Side chains at the interface of a minibinder and a DOT1 domain protein

The target is a DOT1 domain-containing protein from Flavobacteriaceae: MSIFSRVFNKVRQEGFIKLLQGGVTYLYDLYYDYKFGLDTYSWVSKDKLEVEDSINEHAVKYQATRALSLIRLFKKLKIPDDKVFIDIGSGKGRVLLIAAEFGIKEVRGIEFSPVLCEIAKKNISIYKEKTKSKTAFKIINFDAGEYVFLDDGYVYFMYNPFDEFILKKVLQHISESLVRNKRKILIIYAYPVNRKLIETLMPIQNTKSYKIWGGEMVVYEI

The starting design is a minibinder of 63 residues: MTTAEILIKIMILALAYIEADGNDDFKLAEKLRQQLLPYFDMLEANGVSKELVDQSKEEVFNQ

Predicted complex (target, then binder):
């Protein structure tokens, strides 16, 4: 078998597996929304997010984090339920709802789009009525790059919500919080395009990478 | 069945398997695994390589 034939077959095999992964995760996302009567899957165009142009320039369009990949990750991590979970770029609230399913008692989402914040609040209301969840949910409509964190966060989750410029500002604010209240935290970085920035700027004690259903996520212990 | 139709059946059953396995419902998960196996055999019969079929089974069952 020639070198060209082996490369061609490898590309075909990877395409087939990606189709399987994409199909299963797509169906799981639809099932997740159906199961709870939610609207967390559908995308919203950037022009309908109702945000300032300067913030919108740095934002990535809304895409929901794959529920299956997160559920599997959270099962592996065993996040303590009495710690604060923060989703930076929380969108329609899917990550917060999944954290609540794992019994986390307080979850916070930071989202710059007032449109996405209102959708997230509606999703949370429906979820709480259906599940009788005791989780405290807080949706903060604010620019993450300018947000000064409360000094109690334990998990800081990001699904690549913004470019390197905003990411640097967010990491600086997390670092300032750690100066005010030294503590161990987790940073969970999904779709980790700018992982080198975190690895350069943060005092990382441990790093573990995961690829779950085609979703790449890196967990940093700080 | 076409390869596409078989894949759709696999995706639906895999979803159910993953849900059962994730909830530690191992009896249901095993039942669903047994339902999945013939569809993987049908992929191979339709000309999908054994290597791709085996990799697909690993993706579904070993997550």
């Amino acid at each position: 078998m020639s070198i060209f034939s082996r490369v061609f077959n490898k590309v075909r095999q990877e395409g087939f597996i990606k189709l399987l992964q994409g199909g299963v995760t797509y169906l799981y996302d639809l099932y997740y929304d159906y199961k709870f009567g939610l609207d967390t899957y559908s995308w919203v165009s950037k022009d309908k997010l109702e945000v300032e142009d300067s913030i919108n320039e740095h934002a990535v369009k809304y895409q929901a984090t794959r529920a299956l990949s997160l559920i599997r990750l959270f099962k592996k991590l065993k996040i303590p339920d009495d710690k604060v979970f923060i989703d930076i770029g929380s969108g329609k609230g899917r990550v917060l709802l999944i954290a609540a399913e794992f019994g986390i008692k307080e979850v916070r989402g930071i989202e710059f789009s007032p449109v996405l914040c209102e959708i997230a609040k509606k999703n949370i209301s429906i979820y709480k009525e259906k599940t009788k969840s005791k989780t405290a949910f807080k949706i903060i409509n604010f620019d993450a790059g300018e947000y000064v964190f409360l000094d109690d966060g334990y998990v800081y989750f990001m699904y690549n919500p913004f470019d390197e410029f905003i990411l640097k500002k967010v990491l600086q604010h997390i670092s300032e919080s750690l100066v005010r209240n030294k503590r161990k935290i987790l940073i969970i970085y999904a779709y980790p395009v700018n992982r080198k920035l975190i690895e350069t700027l943060m005092p990382i004690q441990n790093t573990k990478s995961y690829k779950i259903w085609g979703g790449e996520m890196v967990v940093y212990e700080i | 069945m076409t390869t596409a139709e078989i894949l759709i059946k696999i995706m639906i059953l895999a979803l159910a398997y993953i849900e059962a396995d994730g909830n530690d419902d191992f009896k249901l998960a095993e039942k669903l695994r047994q339902q999945l196996l013939p569809y993987f055999d049908m992929l191979e019969a339709n000309g999908v390589s054994k290597e791709l079929v085996d990799q697909s089974k690993e993706e579904v069952f070993n997550q």

None of these binders has been made or tested, so every structure and outcome is computed.

The site is mostly helical. On the binder's first helix, L7 and M11 cover a greasy patch formed by target F16, L19, L20, G23 and V24, while binder L15 rests against target L27, Y28 and Y31. The binder's third helix runs past target Q13, I17 and Q21, and its tail reaches target W213.

Each trial makes substitutions in the incumbent, the best binder so far, and they are carried forward only if the variant outranks it.

Trial 1. Will the target be bound less tightly after E19W+V48F?

Prediction: Yes, less tightly. Binder E19 hydrogen-bonds to target Y28 and Y31 and forms a salt bridge with K35, while binder V48, in a loop, touches target F16. The variant cannot be placed reliably. Tryptophan cannot reproduce that polar network, a plausible cost, though either substitution could be responsible.

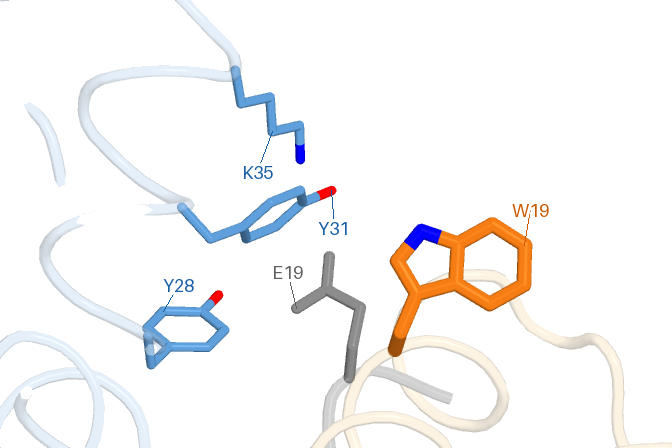
E19W beside target Y28, Y31 and K35, with the old side chain gray, the new one orange and the target's residues blue. Throughout, dashed lines are the polar contacts of just the one model drawn; a bond that most other predictions lack is treated as absent in the text.

Trial 2. Is the M11Y+S56M variant worth pursuing for binding?

Prediction: No, it binds worse. Binder M11 lies across target L19, L20, G23 and V24, and binder S56, on the third helix, grazes target F16, I17 and L20. No dependable arrangement emerges, perhaps because one or both of the larger side chains crowd the patch.

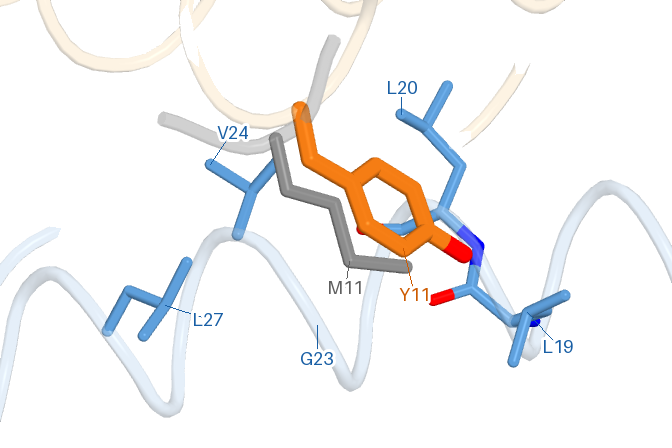
M11Y with target L19, L20, G23, V24 and L27.

Trial 3. Could G22I cost the binder some of its grip on the target?

Prediction: No, the grip tightens greatly. Near the end of the first helix, glycine offers only a backbone hydrogen bond to target K75. Isoleucine keeps that bond and adds packing against target Y28 and I71, apparently covering nonpolar surface that glycine leaves bare. This variant becomes the incumbent.

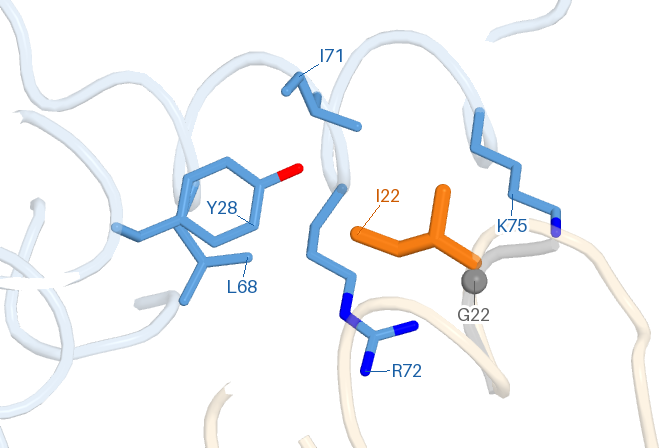
G22I among target Y28, L68, I71, R72 and K75.

Trial 4. In your view, is I10N+Q55F a gain or a loss for binding?

Prediction: Seemingly a large loss. Binder I10, on the first helix, only brushes target L20, and binder Q55, on the third, leans on target I17. The variant's placement is uncertain. Asparagine might unsettle the binder's own packing, or phenylalanine might fit poorly, and this trial cannot separate the two.

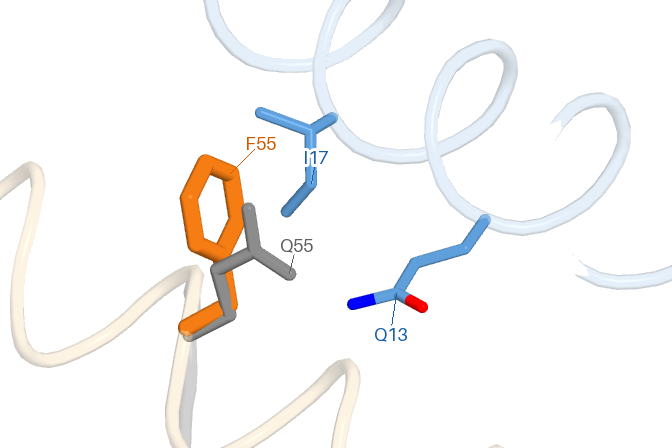
Q55F laid onto the earlier design's pose, near target Q13 and I17.

Trial 5. Will the target be held less tightly after L7A+E51Y?

Prediction: Yes, far less tightly. Binder L7 sits against target F16 and L19, whereas binder E51, on the third helix, hardly reaches target Q13. No convincing complex results. Alanine is probably too short to replace leucine's packing, although the tyrosine may share the blame.

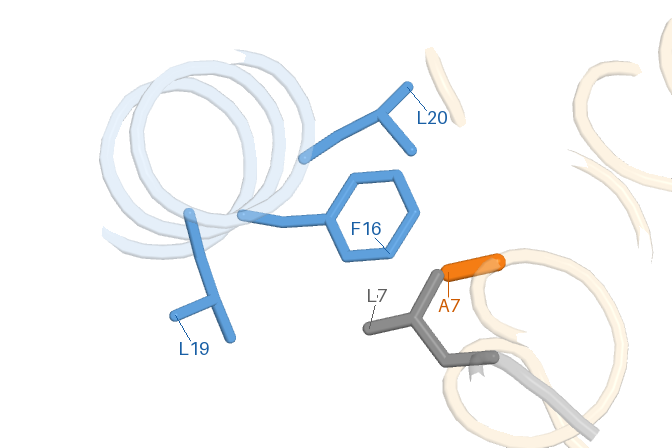
L7A facing target F16, L19 and L20.

Trial 6. Is E19F+N23Y worth pursuing for binding?

Prediction: No, it binds much worse. Binder N23, on the first helix, has no lasting contact to lose, but phenylalanine cannot supply E19's polar bonds to target Y28, Y31 and K35. The new contacts are uncertain, so the missing carboxylate is a suspect only, as in trial 1.

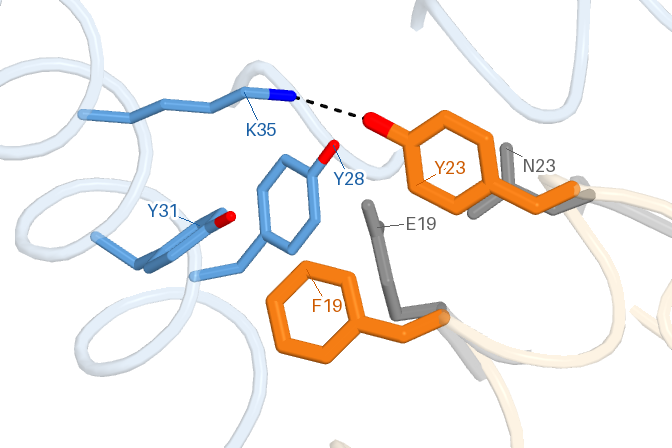
E19F+N23Y with target Y28, Y31 and K35.

Trial 7. Could Q55S cost the binder some of its grip?

Prediction: Yes, the grip loosens. Serine still touches target I17 and even gains a hydrogen bond to target Q13. The shorter side chain may cover I17 less well, and an exposed hydrogen bond often earns little because water competes for both partners.

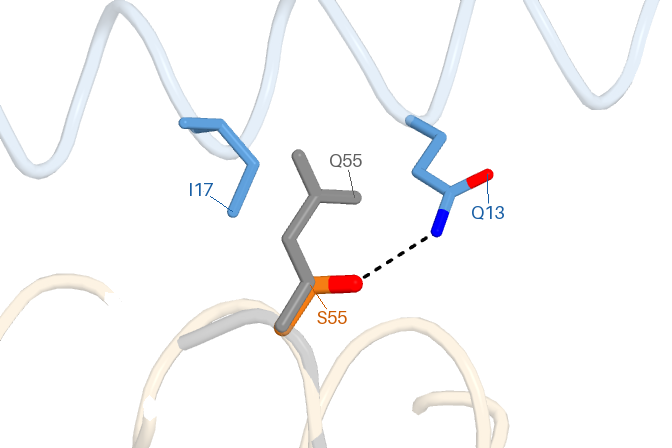
Q55S beside target Q13 and I17.

Trial 8. Would you call Q55E a gain or a loss for binding?

Prediction: Seemingly a loss. Glutamate rests on target I17 as glutamine does, so the contacts do not explain the result. With the shape nearly unchanged, one possibility is that the new negative charge is unwelcome near target E14.

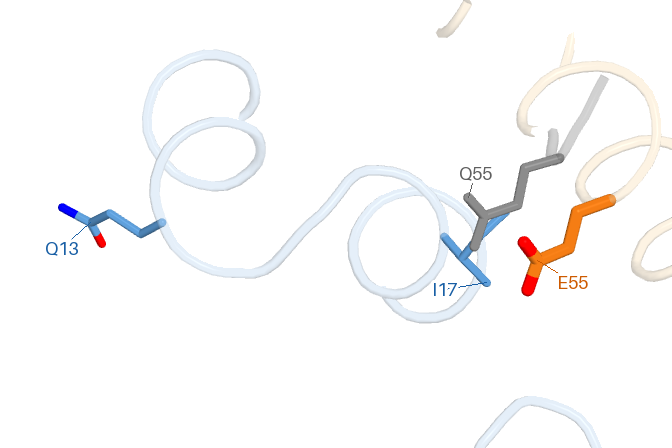
Q55E beside target Q13 and I17.

Trial 9. Will the target be bound less tightly after M11T?

Prediction: Yes, less tightly. Methionine spans target L19, L20, G23 and V24, but threonine reaches only V24. This lone substitution suggests that the patch needs a long, flexible, nonpolar side chain.

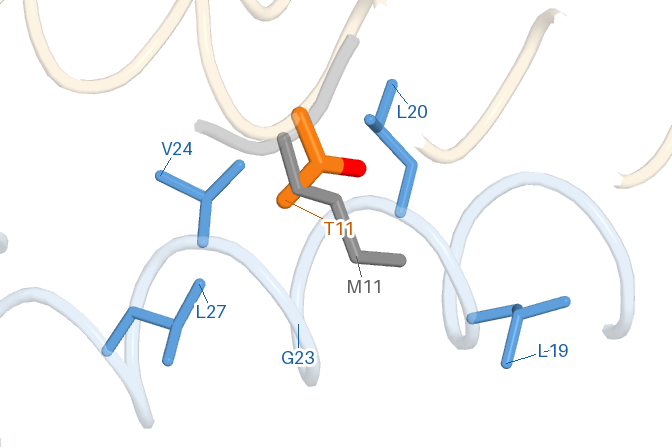
M11T with target L19, L20, G23, V24 and L27.

Trial 10. Is the D21A variant worth pursuing?

Prediction: Not for binding, which is about unchanged. Binder D21, on the first helix, forms a salt bridge with target R72, while alanine merely skims target K75. The bridge may be worth little, or alanine's preference for helices may offset its loss. The incumbent keeps D21.

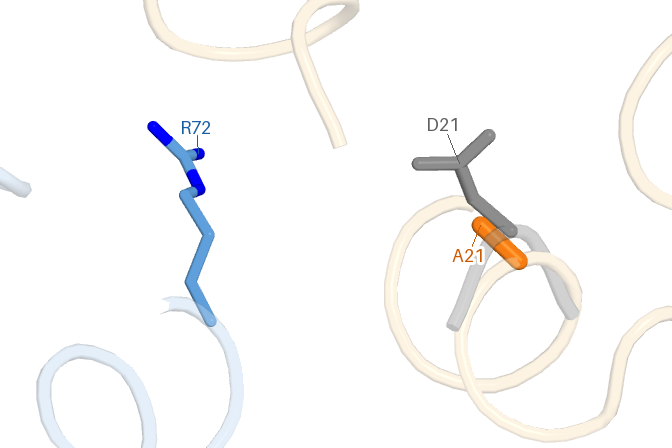
D21A near target R72.

Trial 11. Could A14F weaken the binder's hold on the target?

Prediction: Yes, the hold weakens sharply. Binder A14, midway along the first helix, lightly touches target V24. With phenylalanine there, no trustworthy fit is found, possibly because the ring forces the surfaces apart. A light contact need not mean spare room.

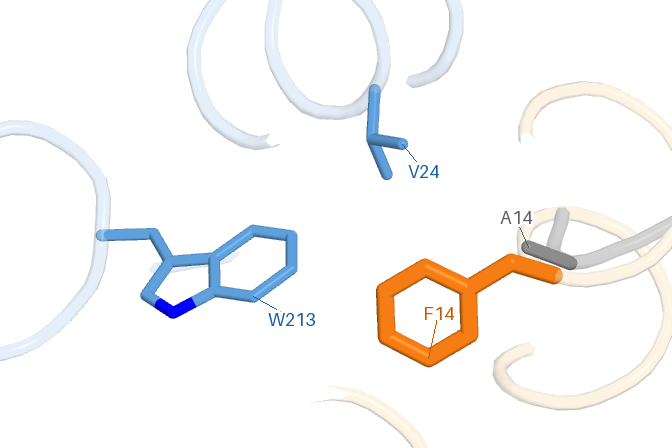
A14F with target V24 and W213.

Trial 12. Is V60T, in your judgment, a gain or a loss for binding?

Prediction: Seemingly a heavy loss. Binder V60, on the third helix, makes glancing contact with target L20 and W213, and the variant has no well-defined position on the target. Threonine is about valine's size, so the likely trouble is a hydroxyl in nonpolar surroundings.

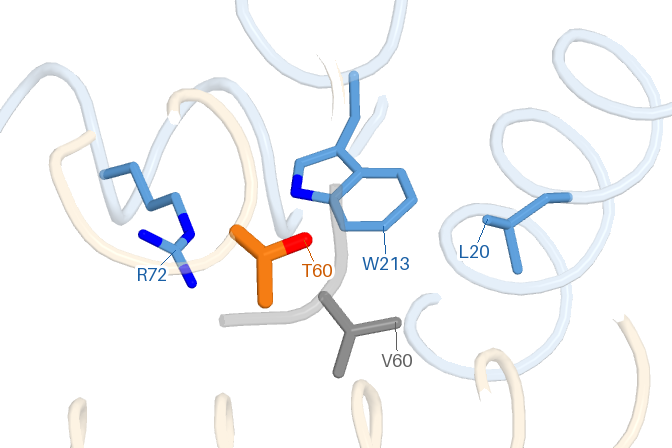
V60T among target L20, R72 and W213.

Trial 13. Will the target be held less tightly after E19D+E59D?

Prediction: Yes, less tightly. Both acids shorten by one carbon. Binder D19 keeps a hydrogen bond to target Y31 but loses Y28 and K35. On the third helix, binder D59 still bonds to target Q21 and picks up R72 and W213, but stops packing on I17 and Q21. Contacts shift elsewhere too, with binder L52 leaving target F16. Reach seems to matter as well as charge, though neither substitution is tested alone.

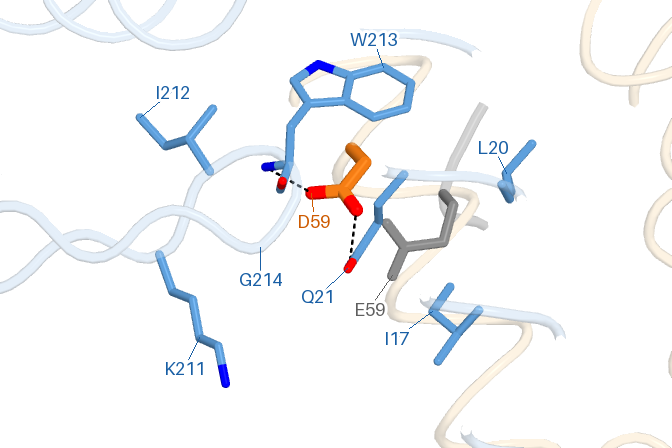
E59D with target I17, L20, Q21 and the stretch from K211 to G214.

Trial 14. Is the L7F+D24W variant worth pursuing for binding?

Prediction: No, it binds worse. Binder F7 keeps target F16 and L19 and adds L20, but binder M11 loses that same leucine. In a binder loop, W24 trades aspartate's salt bridge with target K75 for packing. That lysine pairs with binder D21 and loses its bond to the backbone of binder I22. The rings appear to displace useful contacts.

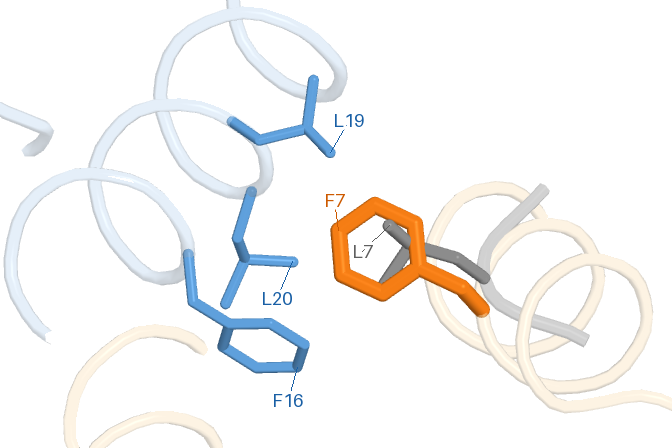
L7F facing target F16, L19 and L20.

Trial 15. Could S56N cost the binder some of its grip?

Prediction: Yes, the grip loosens greatly. Serine sits just within reach of target F16, I17 and L20, and the asparagine variant cannot be positioned with confidence. A larger polar group probably suits this greasy spot poorly, and tight space would also fit the result with S56M in trial 2.

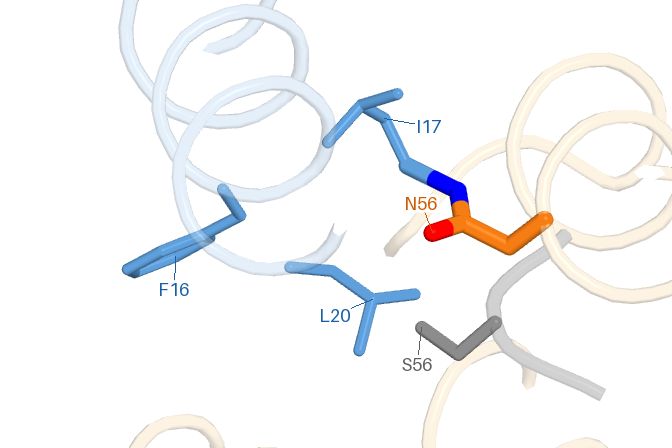
S56N beside target F16, I17 and L20.

Trial 16. Would you count Q55R+Q63N as a gain or a loss for binding?

Prediction: Seemingly a gain. Binder R55 keeps the packing on target I17 and adds a salt bridge to target E14. At the binder's tail, N63 retains glutamine's packing on target W213 and the hydrogen bond to its backbone. It also touches target I212 and bonds through its own backbone to target R72. The new charge pair fits our reading of Q55E, but either substitution could supply the benefit. Both join G22I in the incumbent.

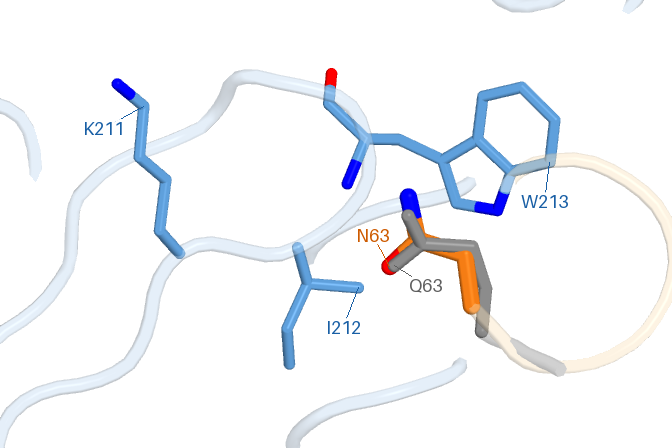
Q63N near target K211, I212 and W213.

Trial 17. Will the target be bound less tightly after I18N?

Prediction: No, more tightly. On the first helix, asparagine preserves isoleucine's contacts with target L68 and W213 and adds a hydrogen bond to target R72. Binder A14 now packs against target V24, and binder I22 against target R72. A polar group probably pays here because it finds a partner while keeping the packing. I18N is carried forward.

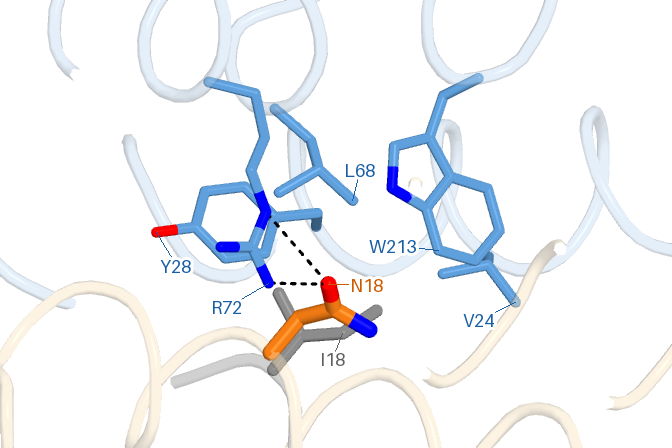
I18N among target V24, Y28, L68, R72 and W213.

The best design of the series is I18N+G22I+Q55R+Q63N, predicted to bind far better than the start: MTTAEILIKIMILALAYNEADINDDFKLAEKLRQQLLPYFDMLEANGVSKELVDRSKEEVFNN

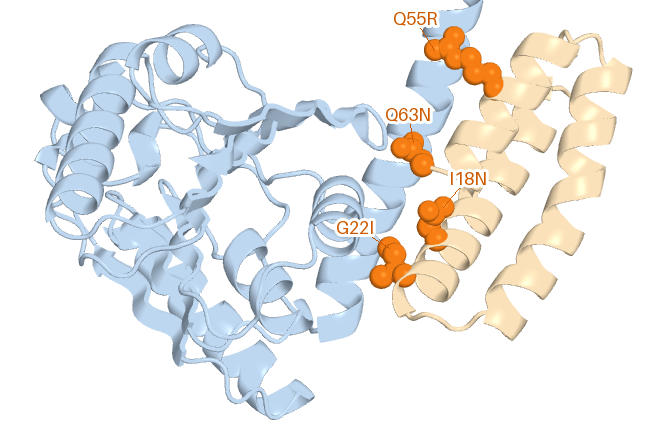
The whole final complex, with the target pale blue, the binder pale orange and the side chains that differ from the start as orange spheres.

What, then, does this target want? Along the binder's first helix, the predictions favor nonpolar side chains with enough reach: leucine at 7, methionine at 11 and, most clearly, isoleucine at 22 against target Y28 and I71. Binder L15 and L52 also carry the modelled interface, though neither is varied.

Around that core, they favor polar residues that meet a partner: binder N18 with target R72, binder E19 with target Y28, Y31 and K35, binder R55 with target E14, binder E59 with target Q21, and binder N63 with target W213. Except for N18, these preferences rest on paired substitutions. The salt bridge from binder D21 appears dispensable.

The predictions argue against enlarging binder A14 or S56, putting a hydroxyl at 60, or placing serine or an acid at 55. They also disfavor shortening M11 or the pair of glutamates, and every variant that introduces an aromatic ring is expected to bind worse.